# Side-chain swaps in a minibinder against an actinomycete (2Fe-2S)-binding protein

Target, a (2Fe-2S)-binding protein from Actinomycetes: MAEMKVAADVDIKWVEVPEAQDIWEGDIVDAEVEGEQVIIVHHLDGTYAAFQGLCPHQEVLLADGTWDEITCVLACPGHLWEFDMQAGNGINPKGSTLYRYQVEENDGVIRVGIPQDGQTHYLKSYES

Starting binder, 64 residues: QFLTLAEFFRRYGGRLSNRQYRRRLRRYIRARMAAGLSEAEGRRLYRQARALFLAELRRRRAAQ

Predicted complex (target, then binder):
Amino acid sequence: MAEMKVAADVDIKWVEVPEAQDIWEGDIVDAEVEGEQVIIVHHLDGTYAAFQGLCPHQEVLLADGTWDEITCVLACPGHLWEFDMQAGNGINPKGSTLYRYQVEENDGVIRVGIPQDGQTHYLKSYES
Amino acid sequence: QFLTLAEFFRRYGGRLSNRQYRRRLRRYIRARMAAGLSEAEGRRLYRQARALFLAELRRRRAAQ
Repeated sequence: MAEMKVAADVDIKWVEVPEAQDIWEGDIVDAEVEGEQVIIVHHLDGTYAAFQGLCPHQEVLLADGTWDEITCVLACPGHLWEFDMQAGNGINPKGSTLYRYQVEENDGVIRVGIPQDGQTHYLKSYES
Repeated sequence: QFLTLAEFFRRYGGRLSNRQYRRRLRRYIRARMAAGLSEAEGRRLYRQARALFLAELRRRRAAQ
């Protein structure tokens, strides 16, 4: 990982996400968190992960996709782009990445860390 | 009174998006748990209902 790509001291705003407190292992949910669309995964091993909830191909909700909790693959409902939701990497096609948010769970309360860097954290695949 | 799981699936299983269906299913299960269903039973029921919905999605596959 190139050091120059790591954001310097960015304040993180930790926001409770009540929608995520209702999901069991193997489930997904999305919510708007501080104006950002966030998808949260509760993996079978009990860990949580959080990512940008809009598909990088077209702005459709990833949470409407086909979720396989065993393989950790989410297929976007638009054009069936597939993502490995352990790290947010595109699988088919490769080359796209979902922005990953920090997430924490404490006594059933789920909080997502939103970087206060003035960005929407949407990594459009056809940026252009 | 609560819908049976079969009635819930008939009502919602082909009408809602996946995220909408999961959200409504969670609310339904939580209401059942508040009315006496154990947490373990709620988790099992949720998994069963999800499996039925995924099977329906596969049947509906994009028919373009």

The target site was largely acidic and centred on two segments, Asp22 to Asp30, which included the loop residue Trp24, and Leu61 to Ile70. The binder faced it mainly with its second and third helices.

All structures and binding effects described here were computed, not measured. Each mutant was made from, and compared with, the best design so far, called the reference.

## 1. R26L

The binder was altered by R26L, and its predicted grip on the target loosened. In helix 2, Arg26 had rested against target Ile23 and formed a salt bridge with target Asp27. The mutant could not be placed reliably, plausibly because leucine offered no charge to pair with the aspartate.

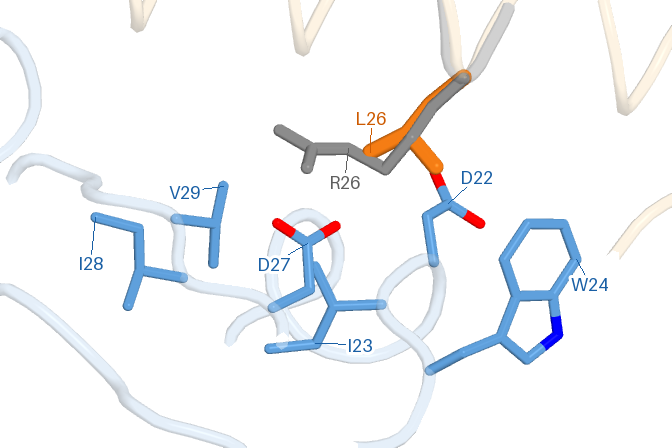
R26L near target Ile23 and Asp27, with the old side chain gray, the new one orange and target residues blue. Only one of the repeated predictions is pictured each time, with dashes for its possible hydrogen bonds; the discussion ignores those that don't recur across predictions.

## 2. I29V

Binding was evaluated for I29V, which was predicted to help. Both side chains met target Trp24 from helix 2. Binder Arg61 gained contact with target Leu80, while binder Arg30 stopped packing against target Asp22. The smaller valine may have let the helices settle differently. This mutant became the reference.

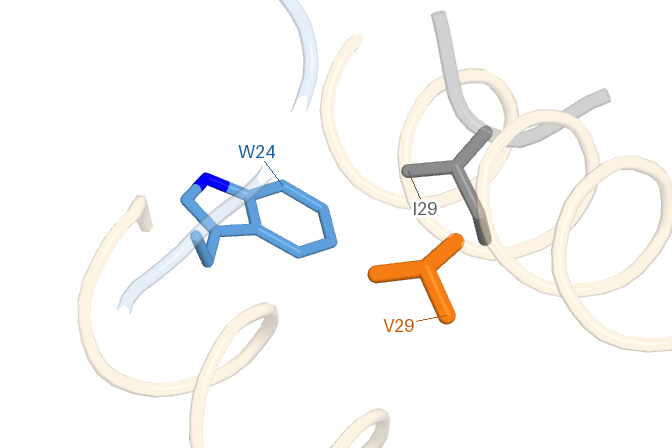
I29V beside target Trp24.

## 3. R22Y/R26Q/R30Q/Y46I

With R22Y/R26Q/R30Q/Y46I made, recognition of the target was expected to deteriorate sharply. Binder Arg22 had hydrogen-bonded to the backbone of target Ala63, and binder Tyr46 to target Asp27. Binder Arg26 and Arg30 had paired with target Asp27 and Asp22, respectively. No dependable pose emerged. Removing three positive charges opposite an acidic surface was a likely cause, although no single swap could be blamed.

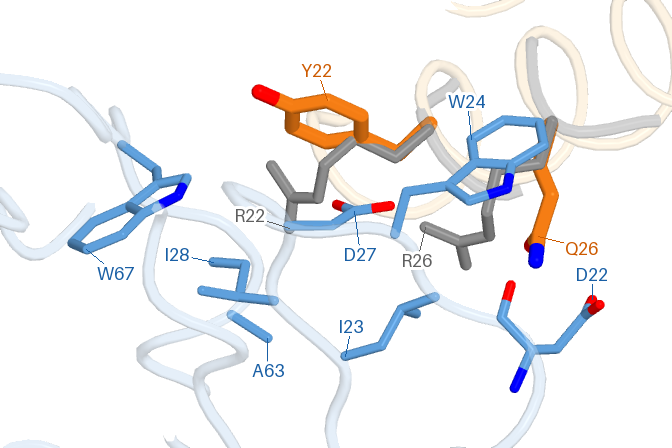
R22Y and R26Q near target Asp27, Ile28 and Ala63.

## 4. G13V

The swap evaluated was G13V, and the result was a tighter predicted binder than the reference. Neither residue at this helix 1 position contacted the target steadily. Binder Arg50 gained bonds to target Asp27 and the Gly26 backbone, but binder Arg30 and Arg58 lost salt bridges. These mixed changes did not explain the gain. The swap was carried forward.

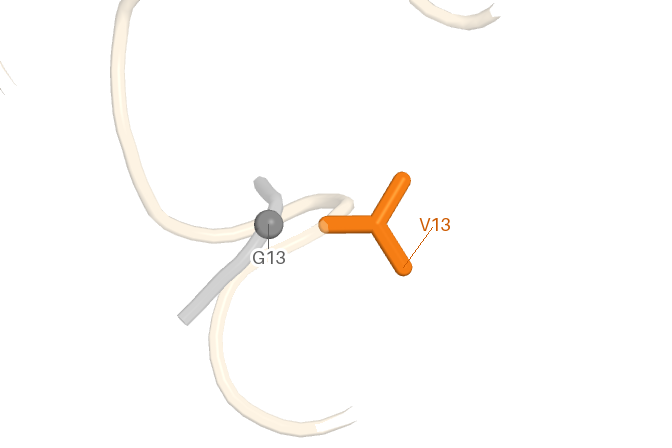
G13V, with no target residue close enough to draw.

## 5. R23H/E39W/R43L/R58H

R23H/E39W/R43L/R58H, set against the reference, was computed to bind far more weakly. In helix 3, Trp39 and Leu43 lay against target Trp24, and His58 hydrogen-bonded to target Thr66; binder position 23 stayed out of steady contact. However, the salt bridge from binder Arg43 to target Glu25 disappeared, as did the hydrogen bonds from binder Asn18 to target Asp64. The added contacts apparently could not compensate.

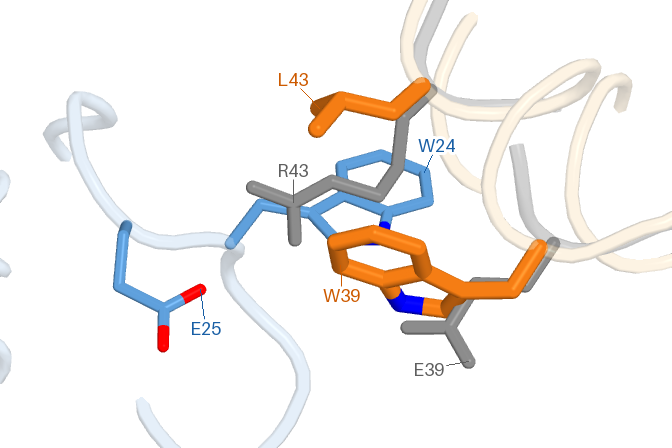
R43L and E39W with target Trp24 and Glu25.

## 6. A34R/E39P/L45I/L54K

In the A34R/E39P/L45I/L54K mutant, modelled recognition was much poorer than in the reference. Binder position 54 traded contact with target Thr66 for a salt bridge to target Glu69 and a hydrogen bond to the target's Trp67 backbone. The other new residues made no lasting contact, and binder Asn18 and Arg19 lost backbone bonds to target Asp64. Proline may have disturbed helix 3, but its effect was not isolated.

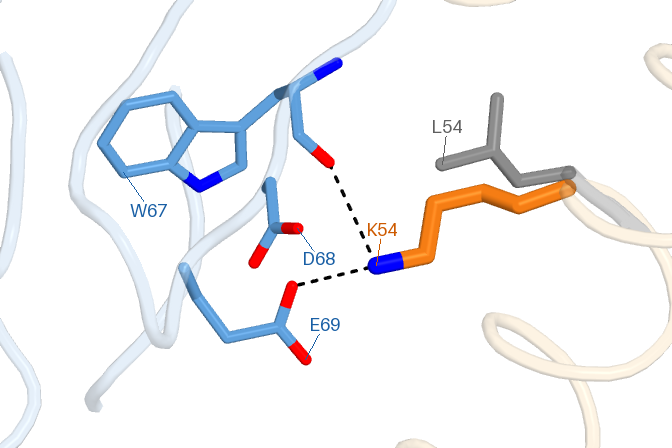
L54K with target Trp67, Asp68 and Glu69.

## 7. R43Q

Altering the binder by R43Q greatly loosened its predicted grip. Glutamine still touched target Trp24 but could not replace the salt bridge to target Glu25, and binder Met33 lost contact with the tryptophan. This suggested that position 43 needed charge as well as packing.

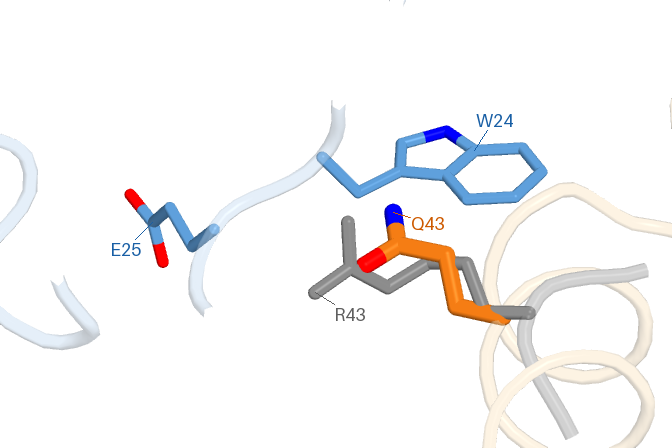
R43Q with target Trp24 and Glu25.

## 8. R19F

Binding was computed for R19F, and the swap hurt it. Early in helix 2, Arg19 had formed a salt bridge with target Asp30. Phenylalanine instead reached hydrophobic target residues, including Ile28, Val29, Ile39 and Leu74. The pose shifted, and binder Ser17 and Asn18 lost their hydrogen bonds to target Asp64. The new packing, and new bonds elsewhere, seemingly counted for less than the original polar network.

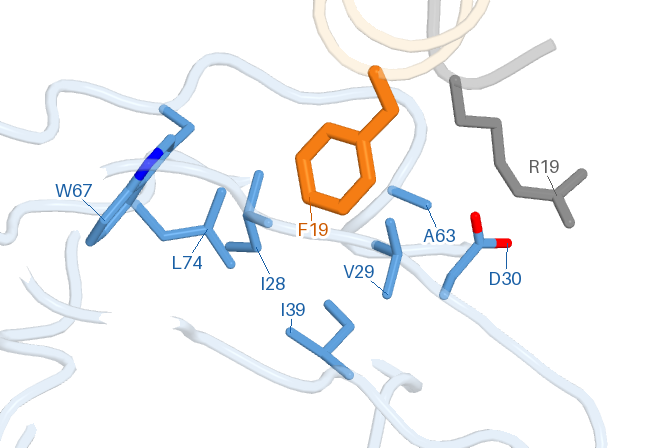
R19F among target Ile28, Val29, Asp30, Ile39 and Leu74.

## 9. G14P/N18A/R44E/A51R

Once G14P/N18A/R44E/A51R was made, recognition was predicted to improve. In helix 3, Arg51 formed salt bridges with target Asp68 and Glu69 and leaned on target Ile70, where alanine had made no steady contact. Binder Ala18 kept its backbone bond to target Asp64 but lacked asparagine's bonds to the target backbone; binder Arg22 now bonded there at Gly65. Binder positions 14 and 44 remained outside the interface. The new salt bridges were a plausible contributor, though this mutant alone could not apportion credit. All four swaps were retained.

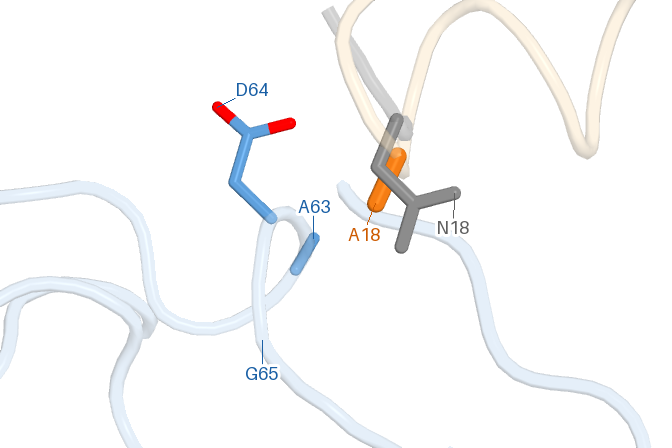
N18A with target Ala63, Asp64 and Gly65.

## 10. A55E

Evaluation of A55E gave a binder predicted to be about as tight as the reference. Neither residue at this helix 3 position engaged the target steadily, which probably made the negative charge tolerable. The swap was not kept.

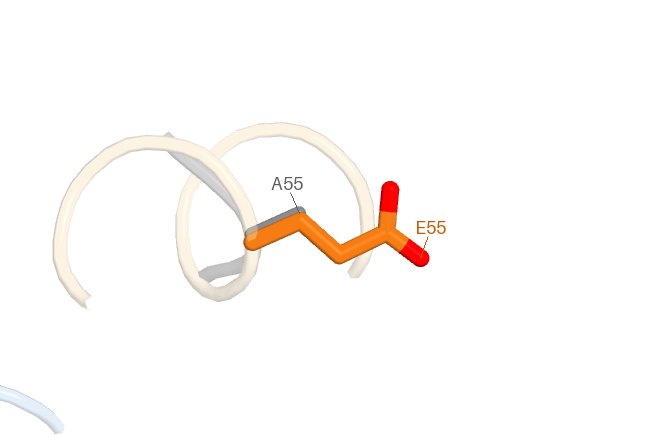
A55E, with no target residue within drawing distance.

## 11. R43Q

R43Q, this time against the updated reference, gave far weaker predicted binding. Binder Arg43 had again joined target Trp24 and Glu25, and the mutant had no reliable placement. The salt bridges added farther along helix 3 apparently did not make this arginine dispensable.

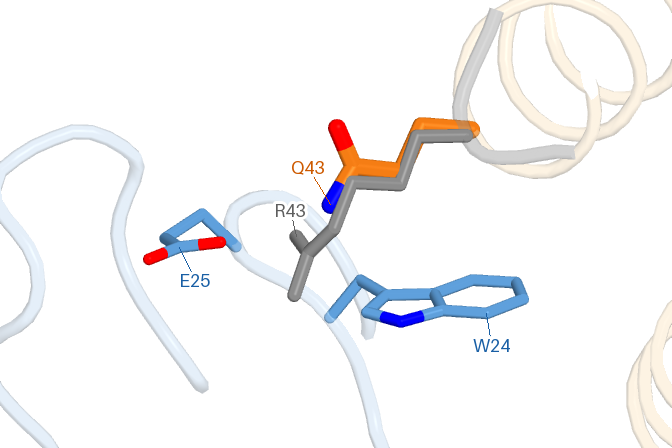
R43Q overlaid beside target Trp24 and Glu25.

## 12. R51T

In the R51T mutant, computed recognition fell below that of the reference. The short, neutral threonine lost arginine's contacts with target Asp68, Glu69 and Ile70. This single swap supported a contribution from binder Arg51, probably through its reach and charge.

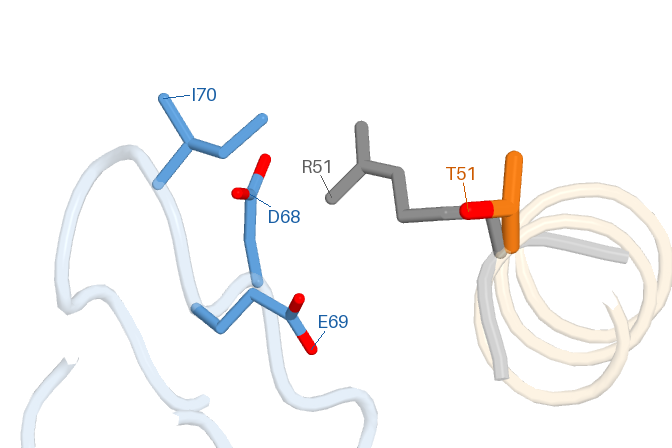
R51T with target Asp68, Glu69 and Ile70.

## 13. S17A/R19K/Y46F/L54F

The binder was changed by S17A/R19K/Y46F/L54F, and its modelled grip became much looser. Binder Lys19 preserved the salt bridge to target Asp30, and binder Phe54 lay against target Thr66 and Trp67. Removing the hydroxyls of binder Ser17 and Tyr46, however, eliminated hydrogen bonds to target Asp64 and Asp27, respectively, and binder Ala18 and Arg22 also lost hydrogen bonds. These polar losses may together have accounted for the decline.

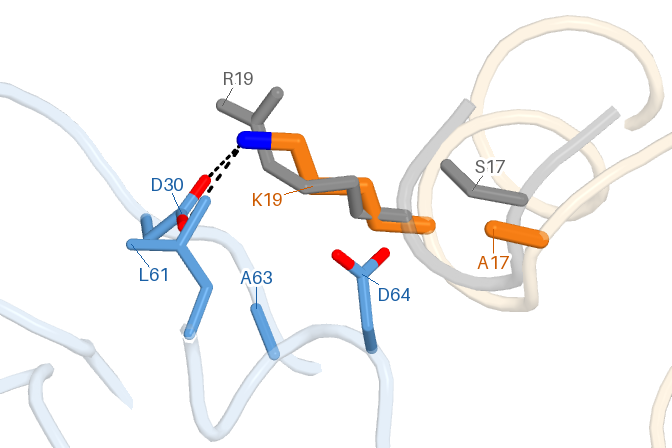
R19K and S17A with target Asp30, Leu61, Ala63 and Asp64.

## 14. F53L

Binding was assessed for F53L, which was predicted neither to help nor to hurt appreciably. This helix 3 position had no persistent target contact before or after. Binder Arg19 gained packing against target Asp30, while binder Arg51 lost it against target Ile70. The reference was unchanged.

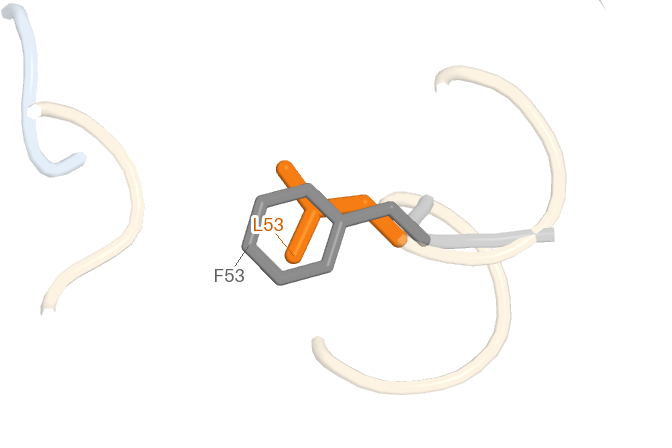
F53L, with no target residue near enough to show.

## 15. Y46E

With Y46E in place, recognition was expected to worsen severely. From helix 3, Tyr46 had rested on target Trp24 and Asp27 and hydrogen-bonded to the latter. No trustworthy pose was obtained. Glutamate removed the aromatic ring and would presumably have been repelled by the aspartate.

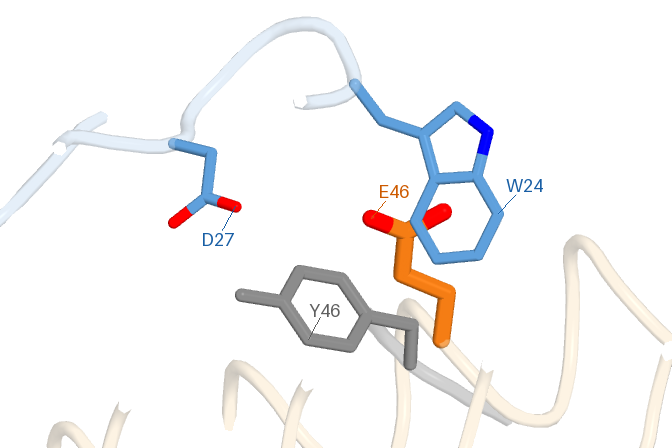
Y46E overlaid beside target Trp24 and Asp27.

## 16. L3M

The swap examined was L3M, and its predicted affinity roughly matched the reference. Position 3, in the binder's N-terminal loop, made no steady target contact with either hydrophobic side chain. The swap was not adopted.

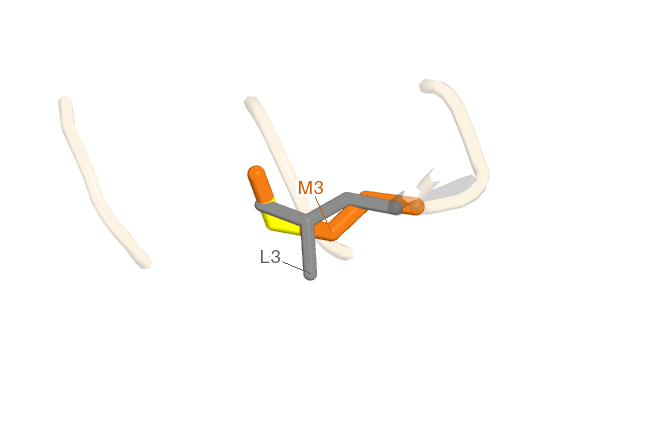
L3M, with no target residue close enough to appear.

## 17. M33A/Q48R/R51I/L57R

Compared with the reference, M33A/Q48R/R51I/L57R was far weaker in predicted binding. Binder Met33 had touched target Trp24, binder Leu57 had touched target Thr66, and binder Arg51 had bridged target Asp68 and Glu69. Binder Gln48 had lacked a steady partner. The mutant's pose was too uncertain to interpret, but arginines added elsewhere evidently did not make up for the side chains removed.

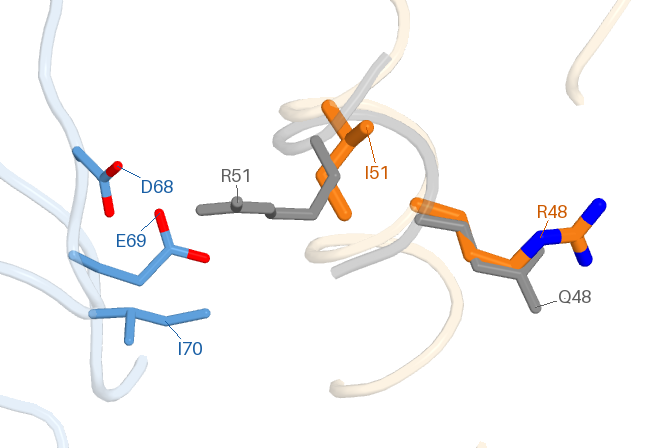
R51I and Q48R with target Asp68, Glu69 and Ile70.

## 18. R43V

In the R43V mutant, predicted recognition was much poorer than in the reference. Arginine's contacts with target Trp24 and Glu25 gave way to a complex with no well-defined arrangement. Like glutamine and leucine at this position, valine lacked a positive charge, again pointing to the salt bridge.

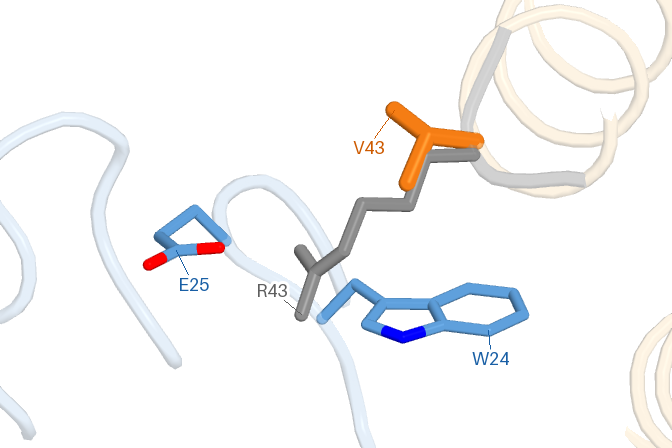
R43V overlaid beside target Trp24 and Glu25.

## Final design and target preferences

The best design was mutant 9, which carried G13V/G14P/N18A/I29V/R44E/A51R and was predicted to bind far better than the start, with a confidently modelled interface.

Final binder: QFLTLAEFFRRYVPRLSARQYRRRLRRYVRARMAAGLSEAEGRELYRQARRLFLAELRRRRAAQ

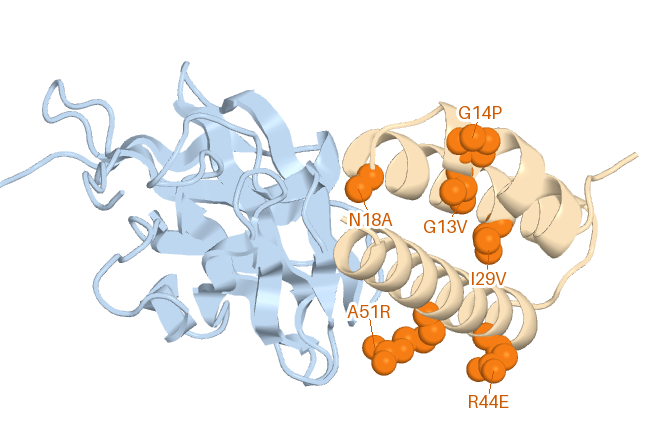
The final complex, with the target pale blue, the binder pale orange and side chains that differ from the start as orange spheres.

The predictions favored long, positive side chains placed opposite particular target carboxylates: binder Arg19 at target Asp30, Arg26 at target Asp27, Arg51 at target Asp68 and Glu69, and especially Arg43 at target Glu25. Around target Trp24, the favored design packed binder Val29, Met33 and Tyr46, with valine preferred to isoleucine and the tyrosine also hydrogen-bonding to target Asp27. Binder residues 17 to 19 held target Asp64 through a serine hydroxyl and backbone bonds, although these were not tested separately. Away from the interface, valine was preferred to glycine at binder position 13, for unclear reasons.

The predictions disfavored neutral replacements for those four arginines, even ones offering new hydrophobic contact, and an acidic residue at binder position 46. Swaps at the binder's noncontacting positions 3, 53 and 55 made little predicted difference.